Nanobody mutations at the interface with a YokE-like PH domain-containing protein

A valine on a helix, touched by side chains from both CDR1 and CDR2 of the starting nanobody, sits at the center of this site. The target is a bacterial YokE-like PH domain-containing protein, and the sequence shown may be just one domain of it. All structures and binding changes described here are computed, and none is measured.

Target sequence: MAFVILQQVSSPHAKANARKTLDKPVALKYLTEYFTSDEYESLKKKFPNEVFYIWGAKLERGHQIPKMIPNKSLVLFRRGQRVFRLGAIHALFVKPELAEYLWGVDEYGETWSIVYMLSRVRDVSFPMCEVNQVIGRKSTDNWQGMTALEGESAELAIAYIKQHIGK

Starting nanobody (VHH): QVQLVESGGGLVQAGGSLRLSCVVSGSIPSNAVMGWYRQAPGKQRELVAAIASPTLTVYVDSVKGRFTISKDNAKKTVYLQMNSLKPEDTADYFCNLYNTSGGIINVWGQGTQVTVSS

Residues are numbered sequentially along each chain, without an antibody numbering scheme. Below, numbers from 130 upward belong to the target and lower ones to the binder.

The central valine is V134. It shares a helix with E130, Q133 and I135, and a loop of G136, R137 and K138 follows. A second helical stretch supplies E152, S153, E155, L156, A159, Y160 and Q163. Each design adds mutations to the current lead, which at first is the starting nanobody.

Design 1. V33T+V58I alters V33 in CDR1, which rests on target V134 and L156, and V58 in CDR2, which lies against V134, A159 and Y160. Should these mutations be adopted, the target is predicted to be held about as tightly as before. T33 keeps the valine's contacts and adds hydrogen bonding to the backbone of Q133 and V134, while the longer I58 also reaches L156 and Q163. Elsewhere, binder N31 meets K138 and Y98 loses its hydrogen bond to S153. Gains and losses may cancel, and the starting nanobody remains the lead.

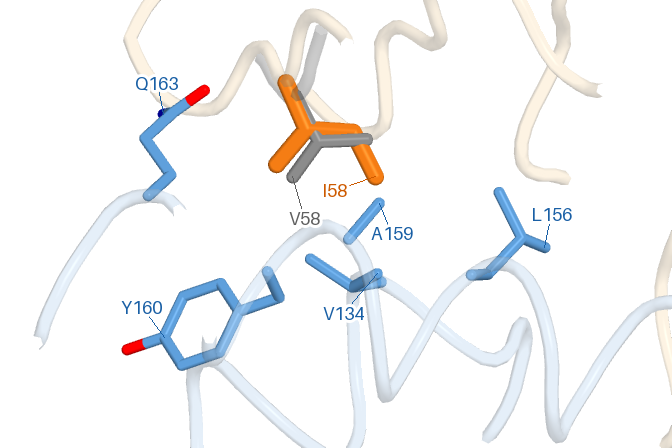
V58I beside target V134, L156, A159, Y160 and Q163, with the old side chain in gray, the new one in orange and target residues in blue. Here and below, any dashes link polar atoms that lie close in one sampled model; the description keeps to bonds found in a majority of the models.

Design 2. L56D+V58H replaces two CDR2 side chains: L56, which covers target E130, Q133, V134 and Y160, and V58, which shares V134 and Y160 with it. Predicted binding is severely impaired, and the pair is dropped. No reliable bound structure emerges, so there are no new contacts to read. Aspartate would probably put a negative charge near E130 while uncovering nonpolar surface, and histidine may be too bulky and polar for the valine's place.

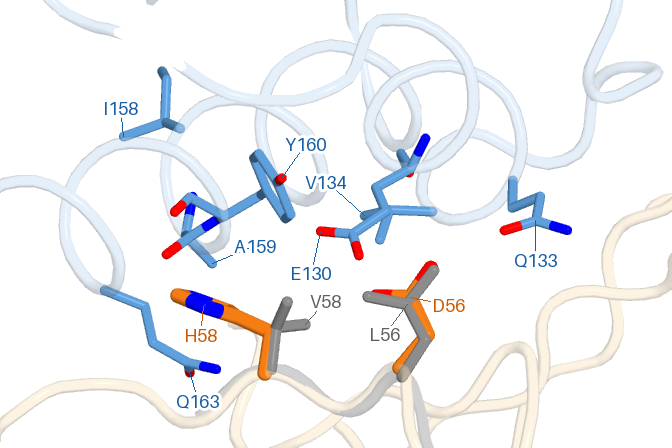
L56D+V58H laid onto the earlier design's pose, with target E130, Q133, V134, A159, Y160 and Q163.

Design 3. A52M+Y98V changes A52 in CDR2, which touches target Q133, and Y98 in CDR3, which lies across I135, E152 and S153 and hydrogen-bonds to S153. The modelled interaction with the target suffers, so the lead stands. M52 contacts V134 instead, and binder V58 loses its own contact there. V98 only grazes G136 and L156, although framework Y37 now meets E152. Losing the broad aromatic ring is a plausible cause, but crowding by methionine could also contribute.

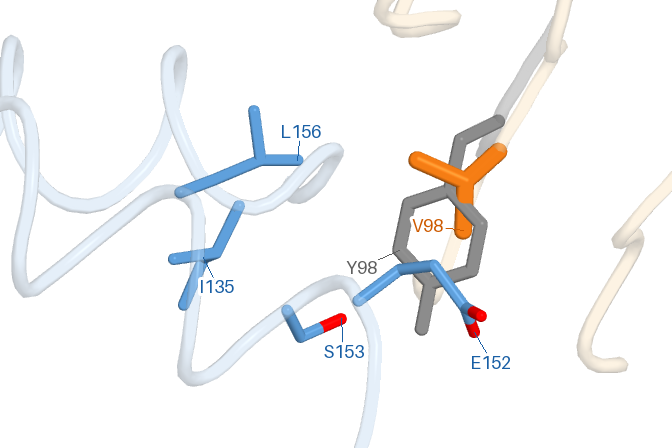
Y98V with target I135, E152, S153 and L156.

Design 4. L56E+Y59K changes the leucine over target E130, Q133, V134 and Y160, along with CDR2 Y59, which has a backbone hydrogen bond with Q163. According to the prediction, this variant binds far worse than the current lead, and it is set aside. Its placement on the target is uncertain. A backbone bond need not depend on the side chain, so suspicion falls more on a second acid near E130, though Y59K is not tested alone.

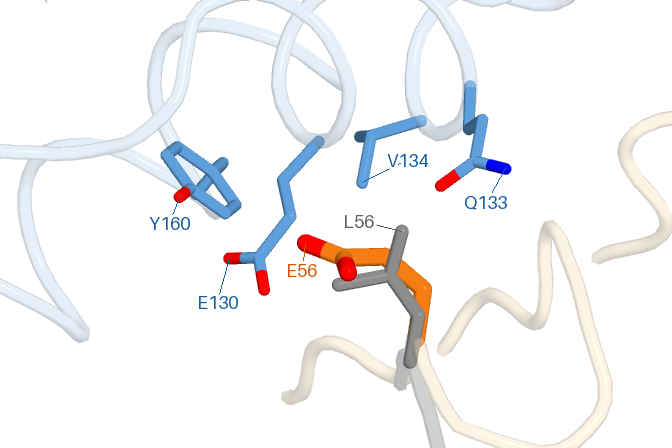
L56E laid onto the earlier design's pose, among target E130, Q133, V134 and Y160.

Design 5. L56I+S101K swaps the same leucine for its isomer and changes S101 in CDR3, which leans on target R137. The computed affinity comes out about even with the current lead, which stays. I56 holds on to E130, Q133 and V134 but no longer reaches Y160, and K101 lies near the like charge of K138. Isoleucine probably preserves enough nonpolar cover, and a flexible lysine may be able to soften the repulsion by turning toward solvent.

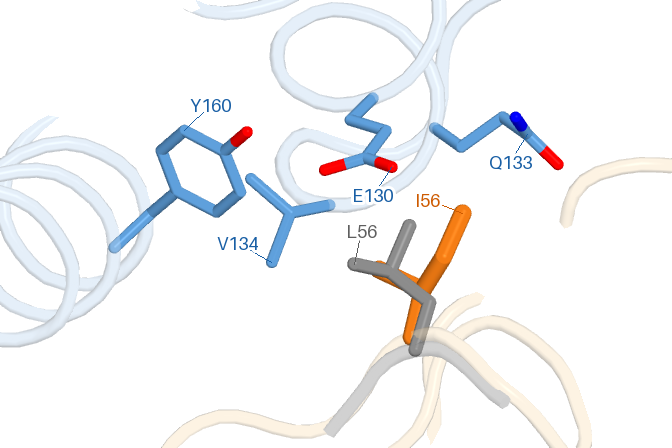
L56I with target E130, Q133, V134 and Y160.

Design 6. V58I+N99S changes the valine against target V134, A159 and Y160, and N99 in CDR3, which only brushes G136. The modelled complex is likely tighter than with the current lead, so this design takes over. I58 touches the same residues as valine, and S99 remains at the margin of G136. As in design 1, binder N31 gains K138 and Y98 loses its bond to S153. These contacts do not explain the gain. V58I brings no net benefit in design 1, which hints at N99S without isolating it.

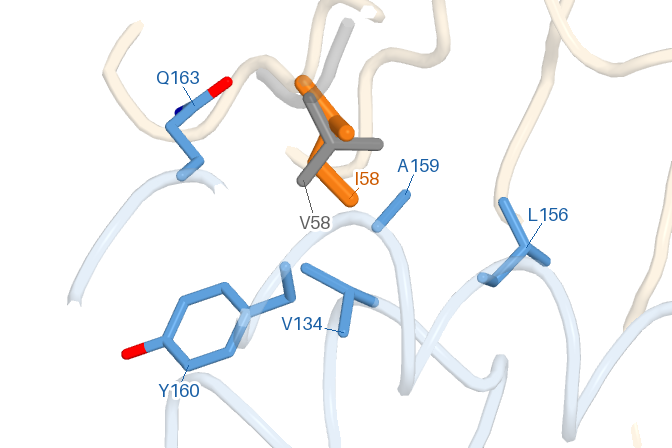
V58I with target V134, L156, A159, Y160 and Q163.

Design 7. V33Y+T57V changes V33, which sits on target V134 and L156, and T57 in CDR2, which has a backbone hydrogen bond with Q163. Should this pair be adopted, the target is expected to be held far more weakly, so the lead is unchanged. The prediction finds no dependable binding mode. Position 33 accepts threonine, which is about the size of valine, so a tyrosine ring may simply not fit. An effect of T57V cannot be excluded.

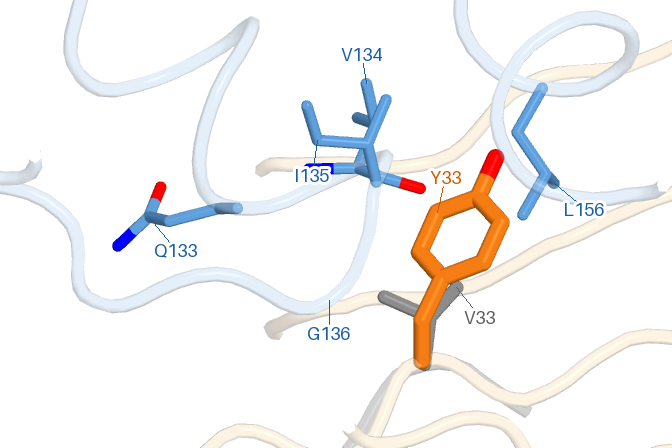
V33Y laid onto the earlier design's pose, with target Q133, V134, I135, G136 and L156.

Design 8. N31W+L56Q changes N31 in CDR1, which lies along target R137 and K138, and L56 over E130, Q133, V134 and Y160. Computed binding is greatly impaired, and neither mutation is kept. Again there is no trustworthy complex to inspect. Glutamine is uncharged, so if position 56 is responsible, lost nonpolar cover may matter even without repulsion from E130. The large tryptophan could also obstruct the target's loop.

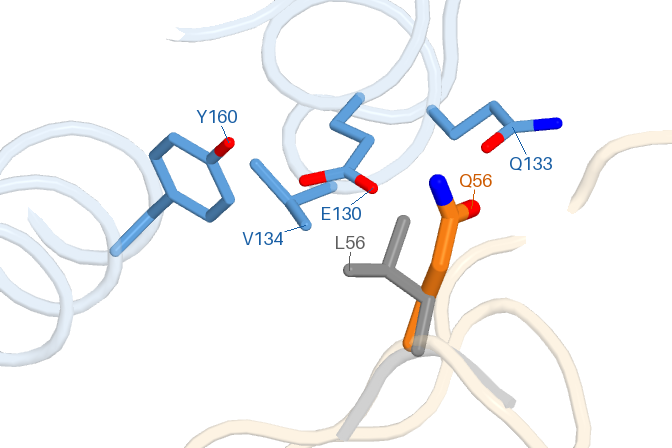
L56Q laid onto the earlier design's pose, with target E130, Q133, V134 and Y160.

Design 9. S101Q+N106D alters two CDR3 residues: S101, which in this lead just skims target G136, and N106, which hydrogen-bonds to E152. The predicted interaction suffers badly, and the lead stays. The variant cannot be placed on the target with confidence. Position 101 tolerates a long lysine in design 5, making N106D the likelier cause. Aspartate has the shape of asparagine but lacks its hydrogen-bond donor, and it would face a negatively charged glutamate.

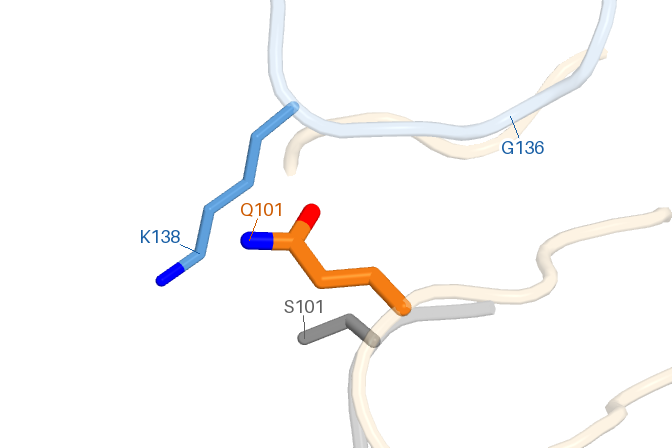
S101Q near target G136 and K138.

Design 10. I58K+Y59D changes I58, seated against target V134, A159 and Y160, and Y59, with its backbone bond to Q163. According to the prediction, the variant binds much worse than the current lead, and it goes no further. No convincing pose is found. Burying a lysine charge against this nonpolar patch would be costly, in keeping with the histidine result in design 2. However, both designs that replace Y59 also lose heavily, so the tyrosine may matter too.

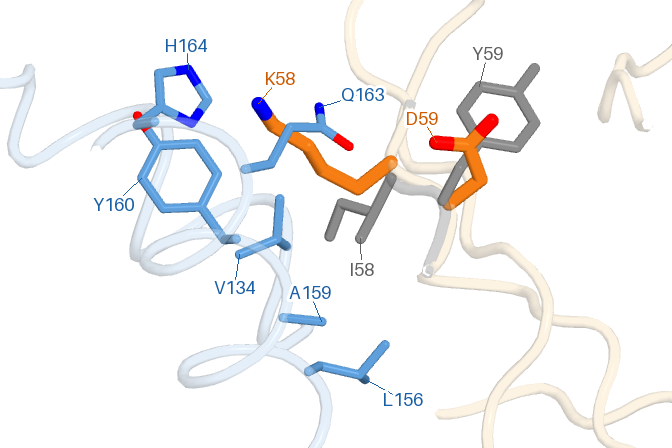
I58K+Y59D laid onto the earlier design's pose, with target V134, L156, A159, Y160, Q163 and H164.

Design 11. N31L+S99F changes N31, alongside target R137 and K138, and S99, at the fringe of G136. The predicted affinity comes out behind the current lead, which is retained. L31 keeps K138 but loses R137, and F99 makes little more contact than serine. The lost arginine contact may count, or the phenyl ring may disturb CDR3 while gaining nothing from the target.

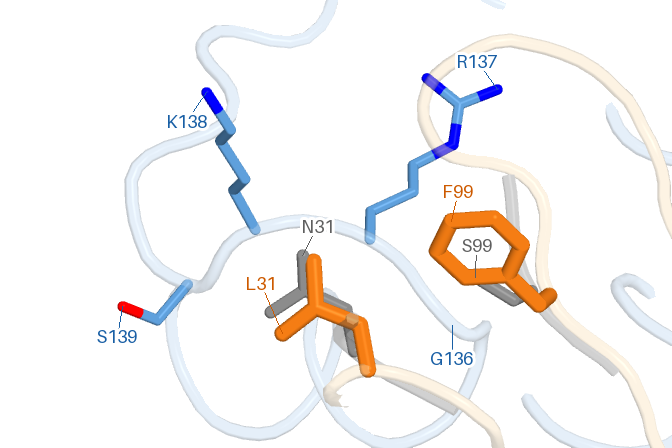
N31L+S99F with target G136, R137, K138 and S139.

Design 12. V33T+I58V changes V33, on target V134 and L156, and returns I58, on V134, A159 and Y160, to the original valine. The computed complex is likely tighter than with the current lead. This becomes the lead, differing from the start by V33T+N99S. T33 keeps both contacts and hydrogen-bonds to the backbone of Q133 and V134. V58 covers the same residues as isoleucine, and binder Y37 meets E152. Threonine plausibly suits the end of a helix, where backbone carbonyls lack partners. Yet it forms the same bonds in design 1 with no net gain, so the residues at 58 and 99 may matter as well.

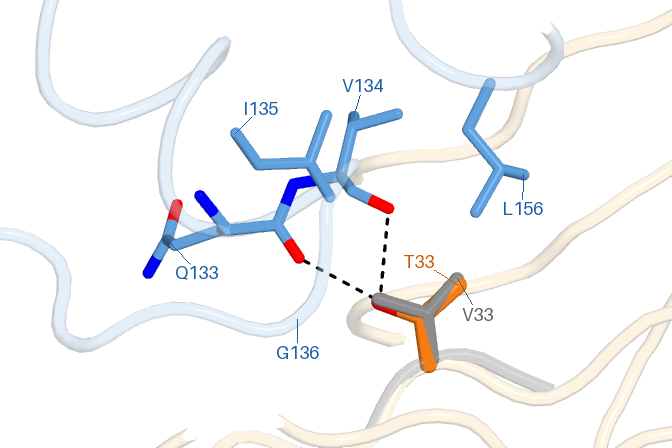
V33T with target Q133, V134, I135, G136 and L156.

Design 13. N31I+A32Y changes two CDR1 neighbors: N31, against target R137 and K138, and A32, which has no consistent target contact. Should they be adopted, the model has the target held about equally tightly, and the lead does not change. I31 retains both contacts, Y32 barely reaches G136, and binder V58 picks up Q163. Position 31 therefore seems not to need its amide, and the added ring finds little to bind.

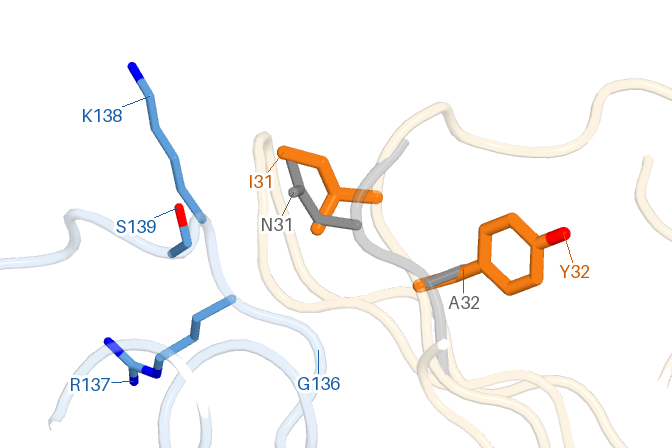
N31I+A32Y with target G136, R137, K138 and S139.

Design 14. L56M+S99F changes L56, over target E130, Q133, V134 and Y160, and S99, which hardly touches G136. Predicted binding is strongly impaired, and the pair is discarded. M56 keeps the leucine's partners except Q133, F99 remains peripheral, and binder S101 gains a hydrogen bond to the backbone of K138. These small shifts do not account for so large a loss. S99F is shared with design 11 and is thus suspect, but flexible methionine may also fit less well than a branched side chain.

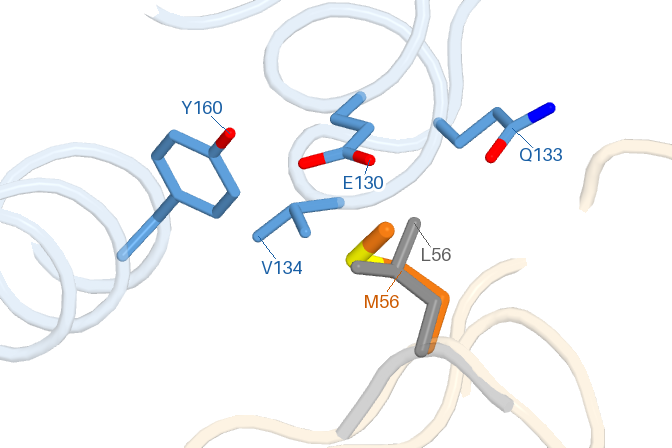
L56M with target E130, Q133, V134 and Y160.

Design 15. T100N+N106S changes two CDR3 residues. T100 bonds to the backbone of target G136 through both its main chain and its side chain, and N106 hydrogen-bonds to E152. The predicted interaction benefits, and both mutations enter the lead. N100 keeps the main-chain bond, gives up the side-chain one and rests against R137. S106 still bonds to E152, and framework W108 now does too, while Y37 loses contact with it. The shorter serine may let the tryptophan approach the glutamate, though neither mutation is tested separately.

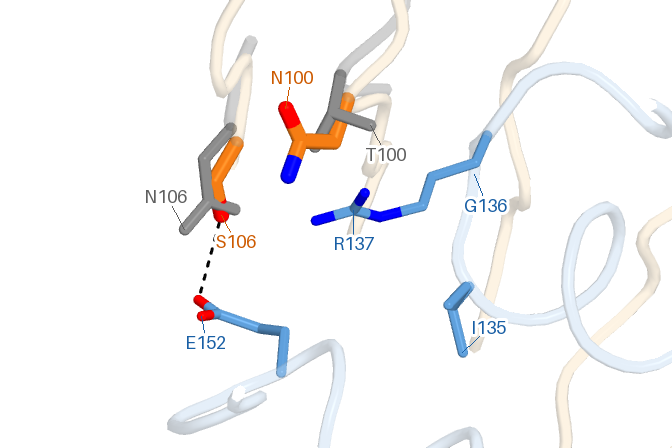
T100N+N106S with target I135, G136, R137 and E152.

Design 16. N31I+S101A changes N31, on target R137 and K138, and S101, which lightly touches G136, R137 and K138. According to the prediction, the variant binds much like the current lead, which is kept. I31 again preserves both contacts, and A101 still skims G136 and K138. Neither the amide nor the hydroxyl appears essential at this edge.

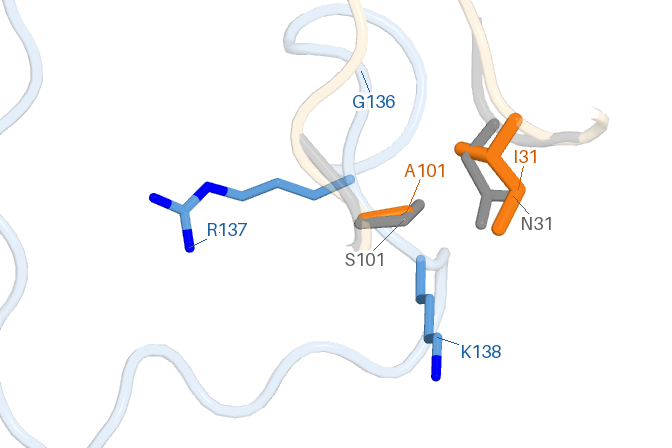
N31I+S101A with target G136, R137 and K138.

The best design overall is design 15, carrying V33T+N99S+T100N+N106S. It is predicted to bind far better than the starting nanobody, and its interface is modelled with confidence.

Final sequence: QVQLVESGGGLVQAGGSLRLSCVVSGSIPSNATMGWYRQAPGKQRELVAAIASPTLTVYVDSVKGRFTISKDNAKKTVYLQMNSLKPEDTADYFCNLYSNSGGIISVWGQGTQVTVSS

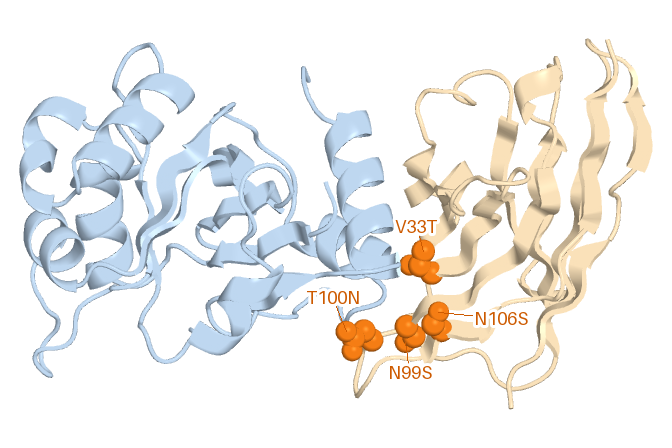
The whole final complex, with the target in pale blue, the binder in pale orange and side chains that differ from the start as orange spheres.

The predictions favor compact, branched side chains around target V134, L156, A159 and Y160. That means leucine or isoleucine at binder position 56, valine or isoleucine at 58, and a small residue at 33, where the best design's threonine also bonds to the target backbone. A52 and framework L47 border this patch, and T57 and Y59 hold Q163 through backbone hydrogen bonds.

In CDR3, the predictions favor keeping the Y98 ring over target I135, E152 and S153, a small residue at 99, and the main-chain bond from position 100 to G136. Target E152 appears to want neutral hydrogen-bond donors, supplied by S106 and framework W108. Binder positions 31, 32 and 101, beside the target's basic loop, accept some substitutions with no predicted gain.

The changes to avoid, on these predictions, are polar or charged residues at 56 and 58, an acid at 106, large rings at 33 or 99, and shrinking Y98. Designs with methionine at 52 or 56, tryptophan or leucine at 31, or replacements at 57 or 59 also fare worse. Because every mutation comes paired with another, each of these single-position preferences is an inference.